Nanobody variants against an Azospirillum FluMu domain protein

The target is the Mu-like prophage FluMu N-terminal domain-containing protein from Azospirillum.

Target sequence: MAKLRLLATVKVAKETTLRPGAVIEVKDPEDEQAASLVARGFARWVKPGDEAEGEALPLDRIIAAIGKLDPANAKHFKGGKPELKALGDVLGADITADQRDQAWAALQG

Starting nanobody, numbered sequentially along the chain: QLQLVESGGGLVQAGGSMRLSCAASRNIRNLFVGWHRQAPGKQRELVAKILSYVPDYADSVKGRFTISRDNTKNTVYLQMNSLKVEDTAVYYCAAYRVKEPEYYWGQGTQVTVSS

Predicted starting complex, target first:
Amino acid sequence: MAKLRLLATVKVAKETTLRPGAVIEVKDPEDEQAASLVARGFARWVKPGDEAEGEALPLDRIIAAIGKLDPANAKHFKGGKPELKALGDVLGADITADQRDQAWAALQG
Amino acid sequence: QLQLVESGGGLVQAGGSMRLSCAASRNIRNLFVGWHRQAPGKQRELVAKILSYVPDYADSVKGRFTISRDNTKNTVYLQMNSLKVEDTAVYYCAAYRVKEPEYYWGQGTQVTVSS
């Protein structure tokens, strides 16, 4: 089982569109559609050990996105931390909990 | 109980500058601190906010206003440049702690921009 990380917004099914940073599973690493996405620069194969790493966004962009959130909005902050979906909506890309936690920790003084 | 006291308001000519200060009675680290304003007959609106070193601005003030903070004085500033008559409002300092969700508000300071 191989995995792709998207580098662009890609429609993967009739009603399913994925954004940069999303990871999809590919049963056959020789799959032609997967190879085409990689060849076109729309995806990258996930190396062993890197499955938890999200889209390669600069930490400063994620920090700036936290600053744009509404602190009183429960969809933006829950449990004292910024929500991944809200950050993804600001960034236009999926990020991981590790990326969120790094950016949040950088703002904690 | 966190208390916020605004200062620096007053009368200024259009095109002029003014700096507002918001002094907090306690440490404001890890808080969103910001400025809201309310013009007569209008709803209170966010002008600018800052979390740690990361500012965010309403579109209507970008490039003209700058928010900053001095953690050693527990004070947040709003530098307002290129003021317009439309900036006339009562400006309120507000703080919000996301871990213990509650807003704290100052009493406000009047800014009047004359043509």
């Amino acid at each position: 089982m191989a995995k792709l990380r998207l580098l662009a917004t890609v429609k993967v099914a009739k009603e399913t569109t994925l954004r940069p940073g999303a990871v999809i599973e590919v049963k056959d690493p020789e799959d032609e559609q997967a190879a085409s996405l990689v060849a076109r620069g729309f995806a990258r194969w996930v190396k062993p050990g890197d499955e938890a790493e999200g889209e390669a966004l600069p930490l400063d962009r994620i920090i700036a996105a936290i600053g744009k959130l509404d602190p009183a909005n429960a969809k933006h902050f829950k449990g004292g931390k910024p929500e991944l979906k809200a950050l993804g909506d600001v960034l236009g890309a999926d990020i991981t909990a590790d990326q969120r936690d790094q950016a949040w920790a950088a703002l904690q003084g | 109980q966190l208390q916020l006291v605004e200062s620096g308001g007053g009368l200024v000519q259009a095109g002029g500058s003014m700096r507002l200060s918001c002094a907090a009675s306690r440490n404001i680290r890890n808080l969103f601190v910001g400025w809201h304003r309310q013009a007569p007959g209008k709803q209170r609106e966010l002008v600018a906010k800052i979390l740690s070193y990361v500012p965010d601005y309403a579109d209507s003030v970008k490039g003209r206003f700058t928010i900053s903070r001095d953690n050693t004085k527990n004070t947040v500033y709003l530098q307002m440049n290129s003021l317009k008559v439309e900036d006339t409002a009562v400006y309120y300092c507000a703080a919000y702690r996301v871990k213990e969700p509650e807003y704290y508000w100052g009493q406000g300071t009047q800014v009047t921009v004359s043509s």

All structures and binding effects described here were computed, not measured.

Mutant 1. Ile28Thr, Val98Met and Tyr103Asn together were predicted to be beneficial, and this became the running best. In CDR3, Met98 kept the valine's contact with target Phe77 and traded target Gly80 for Trp104, while binder Lys99 picked up Gly80. Binder positions 96 and 103 both lost target Ala72, and position 28 in CDR1 had no steady contact before or after. No single substitution can be credited.

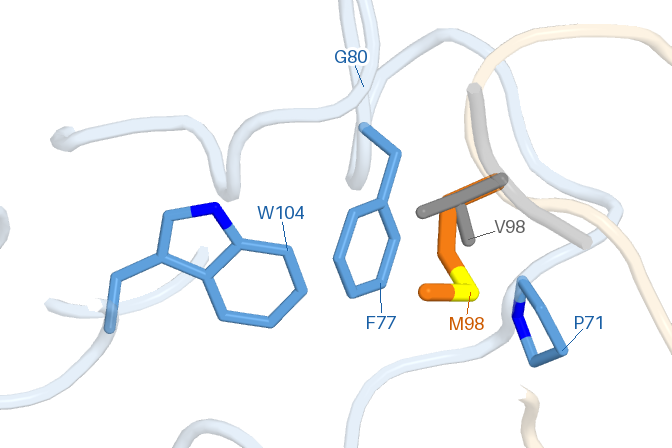
Val98Met near target Phe77, Gly80 and Trp104, with the old side chain gray, the new one orange and target residues blue. In every panel, a dashed line is a polar contact in that particular model; the text goes by what most predictions agree on, which may be fewer bonds.

Mutant 2. Lys49Tyr with Leu51Ile, both in CDR2, was predicted to be strongly deleterious, leaving no reliable model of the complex. Lys49 had hydrogen-bonded to the backbone of target Gly67 and Leu69, and Leu51 had rested against target Trp104. Tyrosine probably cannot reproduce the way a lysine amine serves two backbone carbonyls, though either substitution could be responsible.

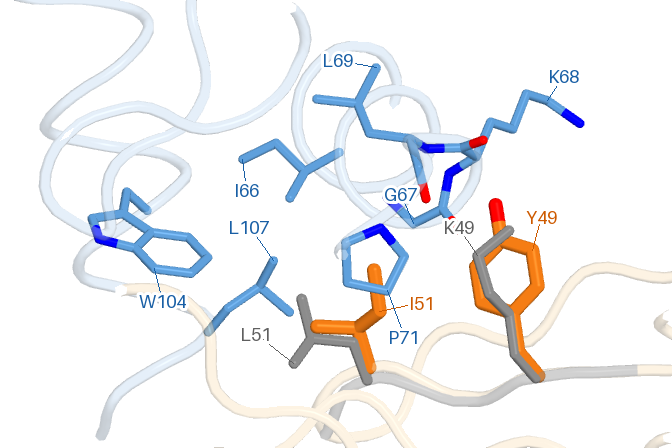
Lys49Tyr and Leu51Ile overlaid on the earlier pose, near target Gly67, Leu69 and Trp104.

Mutant 3. Asp56Pro alone was predicted to be highly deleterious. This CDR2 aspartate had formed a salt bridge with target Lys68, and the mutant could not be placed with confidence. Proline removes the charge and restricts the backbone, and both effects may have mattered.

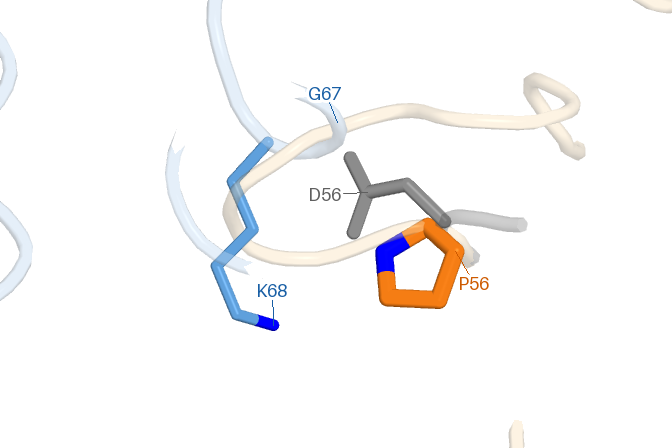
Asp56Pro on the earlier pose, beside target Gly67 and Lys68.

Mutant 4. The prediction for Leu51Thr was strongly deleterious. Leucine had given target Trp104 a nonpolar partner, and no dependable binding arrangement emerged with threonine. Like the isoleucine in mutant 2, threonine branches next to the backbone, so leucine's shape and reach may be what suits the indole ring.

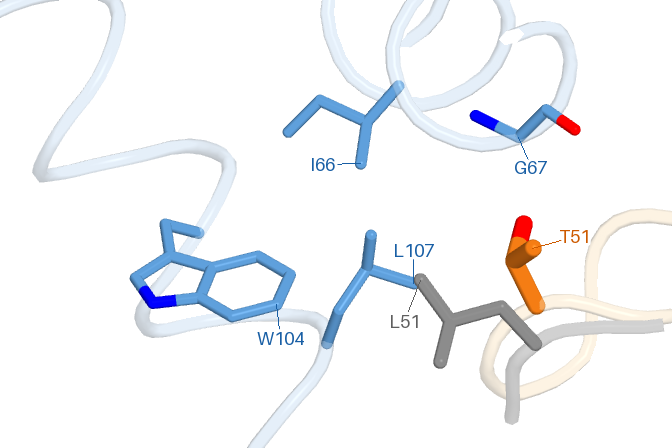
Leu51Thr on the earlier pose, with target Ile66, Trp104 and Leu107.

Mutant 5. In CDR3, Tyr96Trp was predicted to be severely deleterious. The tyrosine had lain against target Pro71, a common pairing of aromatic ring and proline. The mutant's position on the target was uncertain, which suggests that the larger indole did not fit the same space.

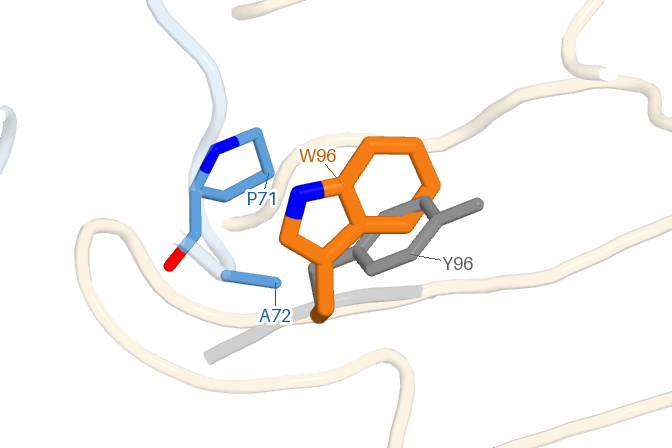
Tyr96Trp on the earlier pose, next to target Pro71 and Ala72.

Mutant 6. Combining Val54Met, Asp56Glu and Met98Tyr was predicted to be strongly deleterious, and gave no trustworthy complex. Val54 had only grazed target Ile63, Ala64, Gly67 and Leu107, Asp56 had paired with target Lys68, and Met98 had contacted target Phe77 and Trp104. Glutamate preserves the charge, but all three side chains grew, so crowding is a plausible cause.

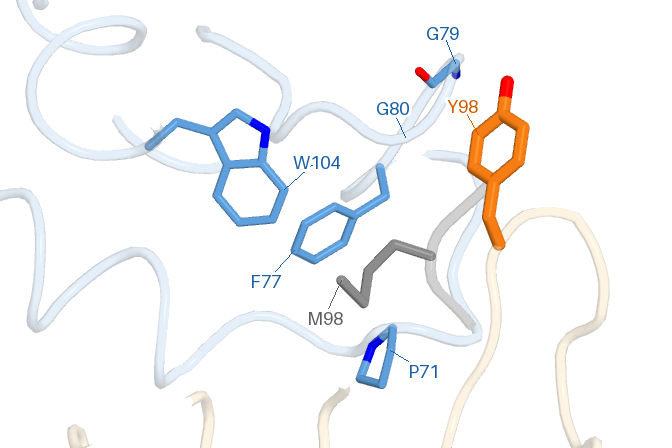
Met98Tyr on the earlier pose, near target Phe77, Gly80 and Trp104.

Mutant 7. Arg29Tyr plus Met98Val was predicted to be beneficial, and both were carried into the running best. In CDR1, Tyr29 settled against target Gly109, which arginine had only brushed, and binder Asn30 regained a hydrogen bond to that residue's backbone. The restored Val98 touched target Gly80 as well as Phe77 and Trp104, while binder Lys49 lost contact with target Pro71. Methionine therefore need not have been the helpful part of mutant 1.

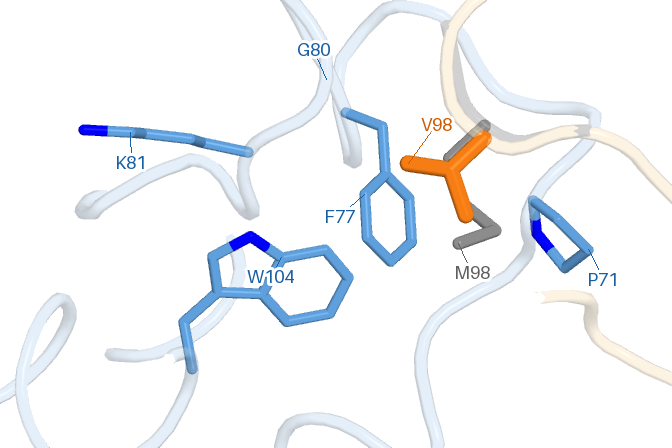
Met98Val among target Phe77, Gly80 and Trp104.

Mutant 8. Asn30Ser, Val54Trp and Val98Asp were jointly predicted to be highly deleterious. With no credible bound structure, only the old contacts offer clues. Serine may be too short for the hydrogen bond to target Gly109, tryptophan adds much bulk beside target Leu107, and aspartate would put a charge against target Phe77 and Trp104.

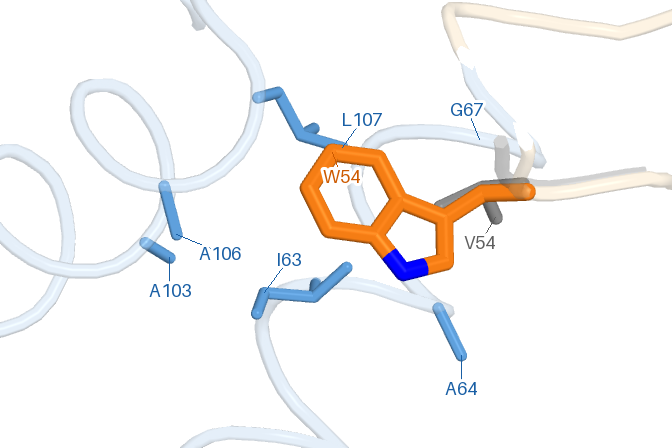
Val54Trp on the earlier pose, near target Ile63, Ala64 and Leu107.

Mutant 9. On its own, Asp56Thr was predicted to be strongly deleterious. Threonine still touched target Lys68 but could not form the salt bridge. Binder Tyr29 and Asn30 also lost target Gly109, with Asn30 now meeting Gln108. Simple contact with Lys68 thus seems a poor replacement for an opposite charge.

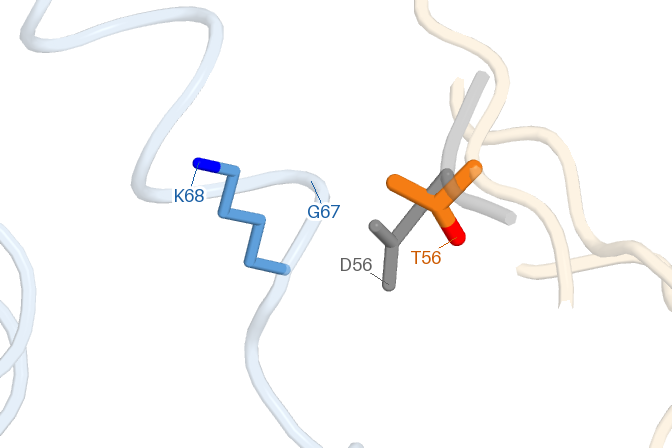
Asp56Thr beside target Gly67 and Lys68.

Mutant 10. Arg97Ser was predicted to be beneficial and joined the running best. This CDR3 arginine had no steady target contact, and serine only skimmed target Pro71, so the contacts do not explain the gain. A smaller residue might help the loop position its neighbors, Tyr96 and Val98.

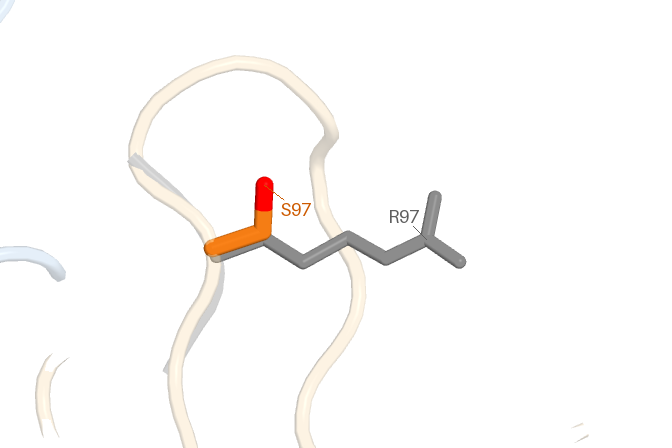
Arg97Ser, with no target residue near enough to draw.

Mutant 11. Glu102Gln was predicted to be neutral and was not kept. Neither side chain made a lasting contact with the target, so the charge at this CDR3 position appears to matter little.

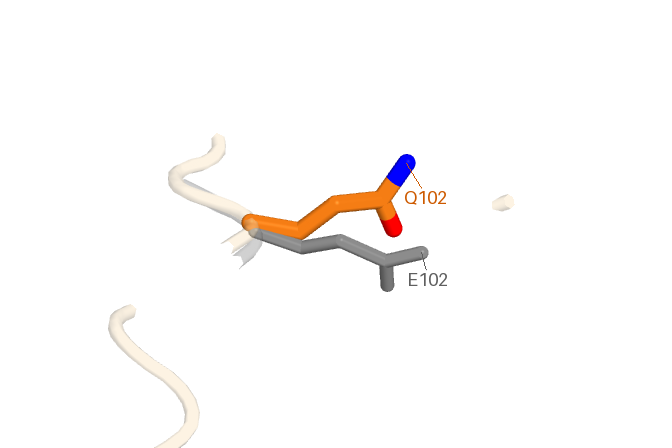
Glu102Gln, with no target residue close enough to show.

Mutant 12. Pairing Asn30Ser with Lys99Arg was predicted to be deleterious. Ser30 exchanged the hydrogen bond to target Gly109 for a glancing contact with Gln108. Arg99 brushed target Gly80, as lysine had, and only faintly reached Trp104 and Gln108. Target Leu107 also lost its hydrogen bond from binder Ser52 and its contact with binder Val54, losses that the light new contacts apparently did not offset.

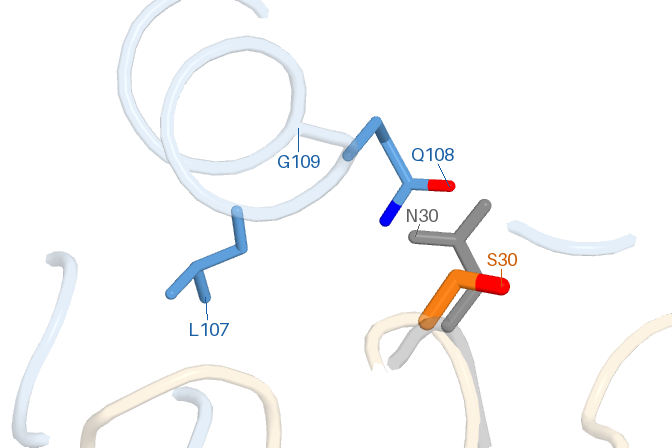
Asn30Ser near target Leu107, Gln108 and Gly109.

Mutant 13. The reversion Tyr29Arg was predicted to be deleterious. Tyrosine had lain against target Gln108 and Gly109, whereas arginine hardly reached them, and binder Asn30 lost its hydrogen bond. This isolates one substitution from mutant 7 and suggests that the ring helps hold the end of the target chain where Asn30 can engage it.

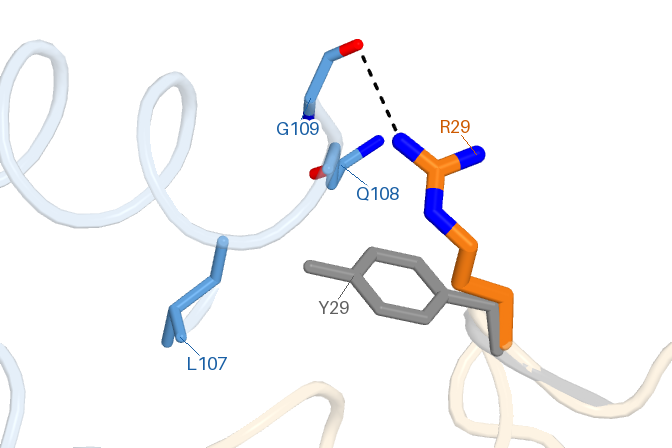
Tyr29Arg alongside target Leu107, Gln108 and Gly109.

Mutant 14. A strongly deleterious effect was predicted for Ser52Met, Val54Ile and Val98Ala, with no well-defined complex. Ser52 and Val54 had both contacted target Leu107, and methionine lacks the hydroxyl that probably supplied serine's hydrogen bond to its backbone. Alanine would also fill less of the space by target Phe77 and Trp104. These contributions cannot be separated.

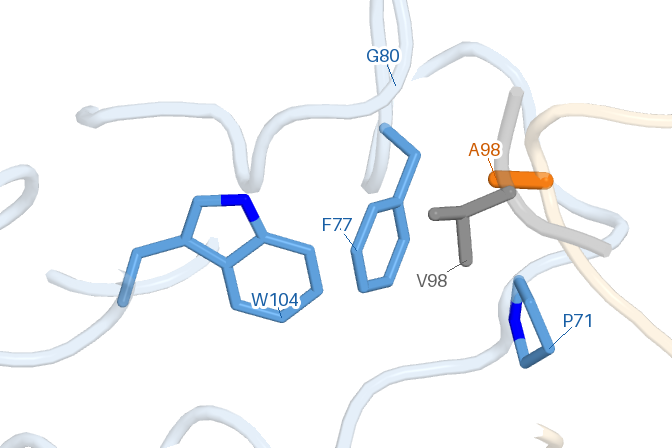
Val98Ala on the earlier pose, facing target Phe77, Gly80 and Trp104.

Mutant 15. Together, Tyr29Arg, Val98Thr and Pro101Arg were predicted to be deleterious. Position 29 let go of target Gln108 and Gly109, and binder Asn30 again lost its hydrogen bond. Thr98 kept target Phe77 but swapped Gly80 and Trp104 for Pro71, while Arg101 reached target Ala74 from a previously unengaged position. Since Tyr29Arg was unfavorable alone, the effect of the other two is unclear.

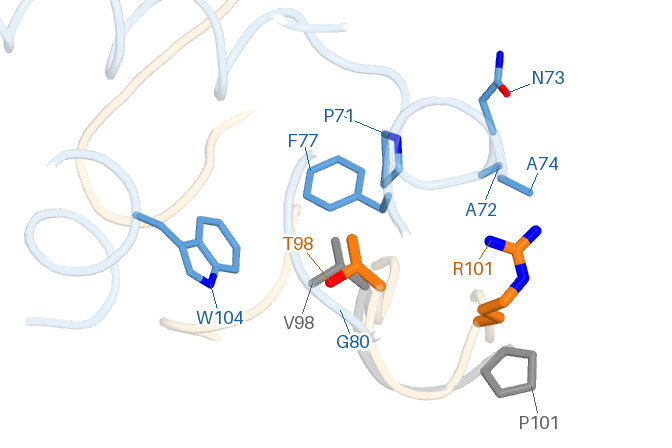
Val98Thr and Pro101Arg with target Pro71, Ala74, Phe77 and Trp104.

Mutant 16. Tyr53Asn in CDR2 was predicted to be severely deleterious. The ring had spanned target Ile63 and Leu107, two nonpolar helix residues, and the small, polar asparagine held neither. Binder Ser52 also stopped packing against Leu107, and binder Tyr29 and Asn30 lost target Gly109. Tyr53 may therefore anchor this whole side of the interface.

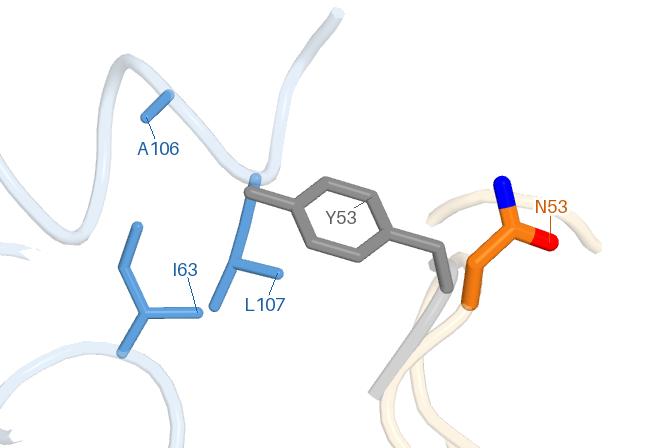
Tyr53Asn near target Ile63, Ala106 and Leu107.

Mutant 17. The set of Phe32Ile, Asp56Gln and Tyr96Met was predicted to be highly deleterious and yielded no reliable placement. Phe32 in CDR1 had covered target Gly67, Pro71 and Phe77, with Tyr96 sharing Pro71. Removing both rings and the charge facing target Lys68 offers several possible causes.

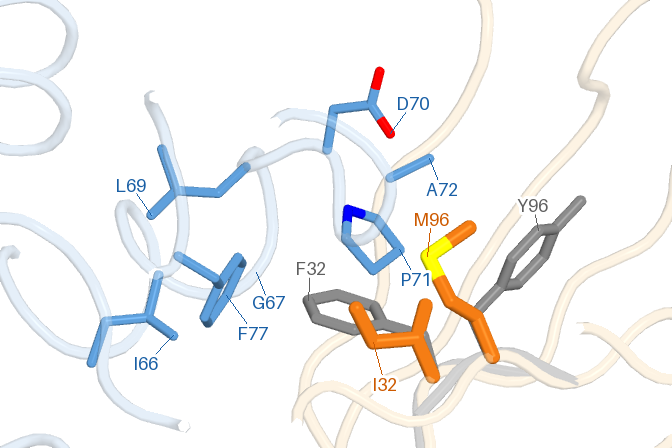
Phe32Ile and Tyr96Met on the earlier pose, around target Gly67, Pro71 and Phe77.

Mutant 18. Phe32Trp with Val33Met was predicted to be strongly deleterious. Tryptophan met target Gly67, Pro71 and Phe77 just as phenylalanine had, and position 33 had no steady target contact in either form. The contacts leave this unexplained, although the added bulk might strain the interface or the nanobody's own fold.

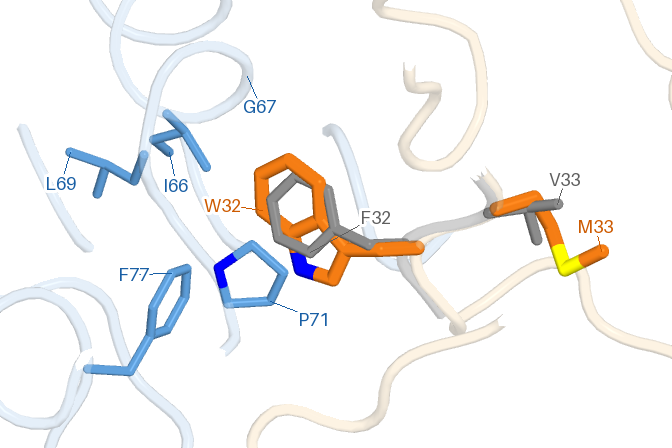
Phe32Trp and Val33Met near target Gly67, Pro71 and Phe77.

The best design overall was mutant 10, which differed from the start by Ile28Thr, Arg29Tyr, Arg97Ser and Tyr103Asn. Together these were predicted to be strongly beneficial, and the interface was modelled with confidence.

Final sequence: QLQLVESGGGLVQAGGSMRLSCAASRNTYNLFVGWHRQAPGKQRELVAKILSYVPDYADSVKGRFTISRDNTKNTVYLQMNSLKVEDTAVYYCAAYSVKEPENYWGQGTQVTVSS

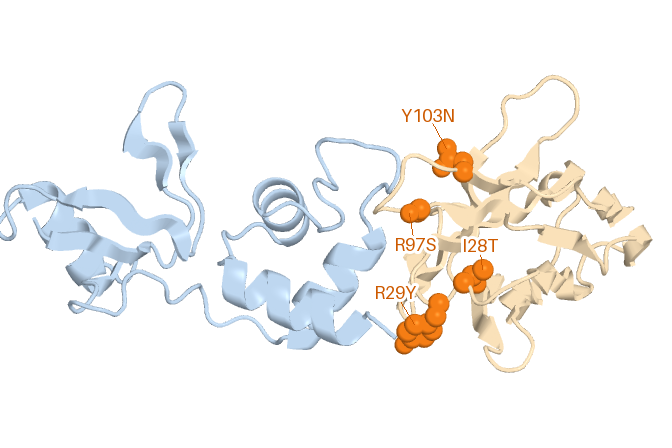
The final complex, with the target pale blue, the binder pale orange and side chains that differ from the start as orange spheres.

The predictions favor a binder that covers this target's nonpolar surface with closely sized side chains. Binder Phe32 and Tyr96 supply rings for target Pro71, binder Leu51 and Val98 supply aliphatic groups for target Trp104, and Val98 also meets target Phe77. Binder Tyr53 bridges target Ile63 and Leu107, with the compact Val54 beside it. Around this core, they favor binder Asp56 opposite target Lys68, and hydrogen bonds to the target backbone from binder Lys49 (to Gly67 and Leu69), Ser52 (to Leu107) and Asn30 (to Gly109), the last supported by Tyr29.

On the binder, the single substitutions argue against losing the charge at 56, placing small polar residues at 51 or 53, enlarging the ring at 96, and using arginine at 29 or at 97, where serine was preferred. Extra bulk at 32 or 54 and a charge at 98 also look unfavorable, but those were tested only in combination.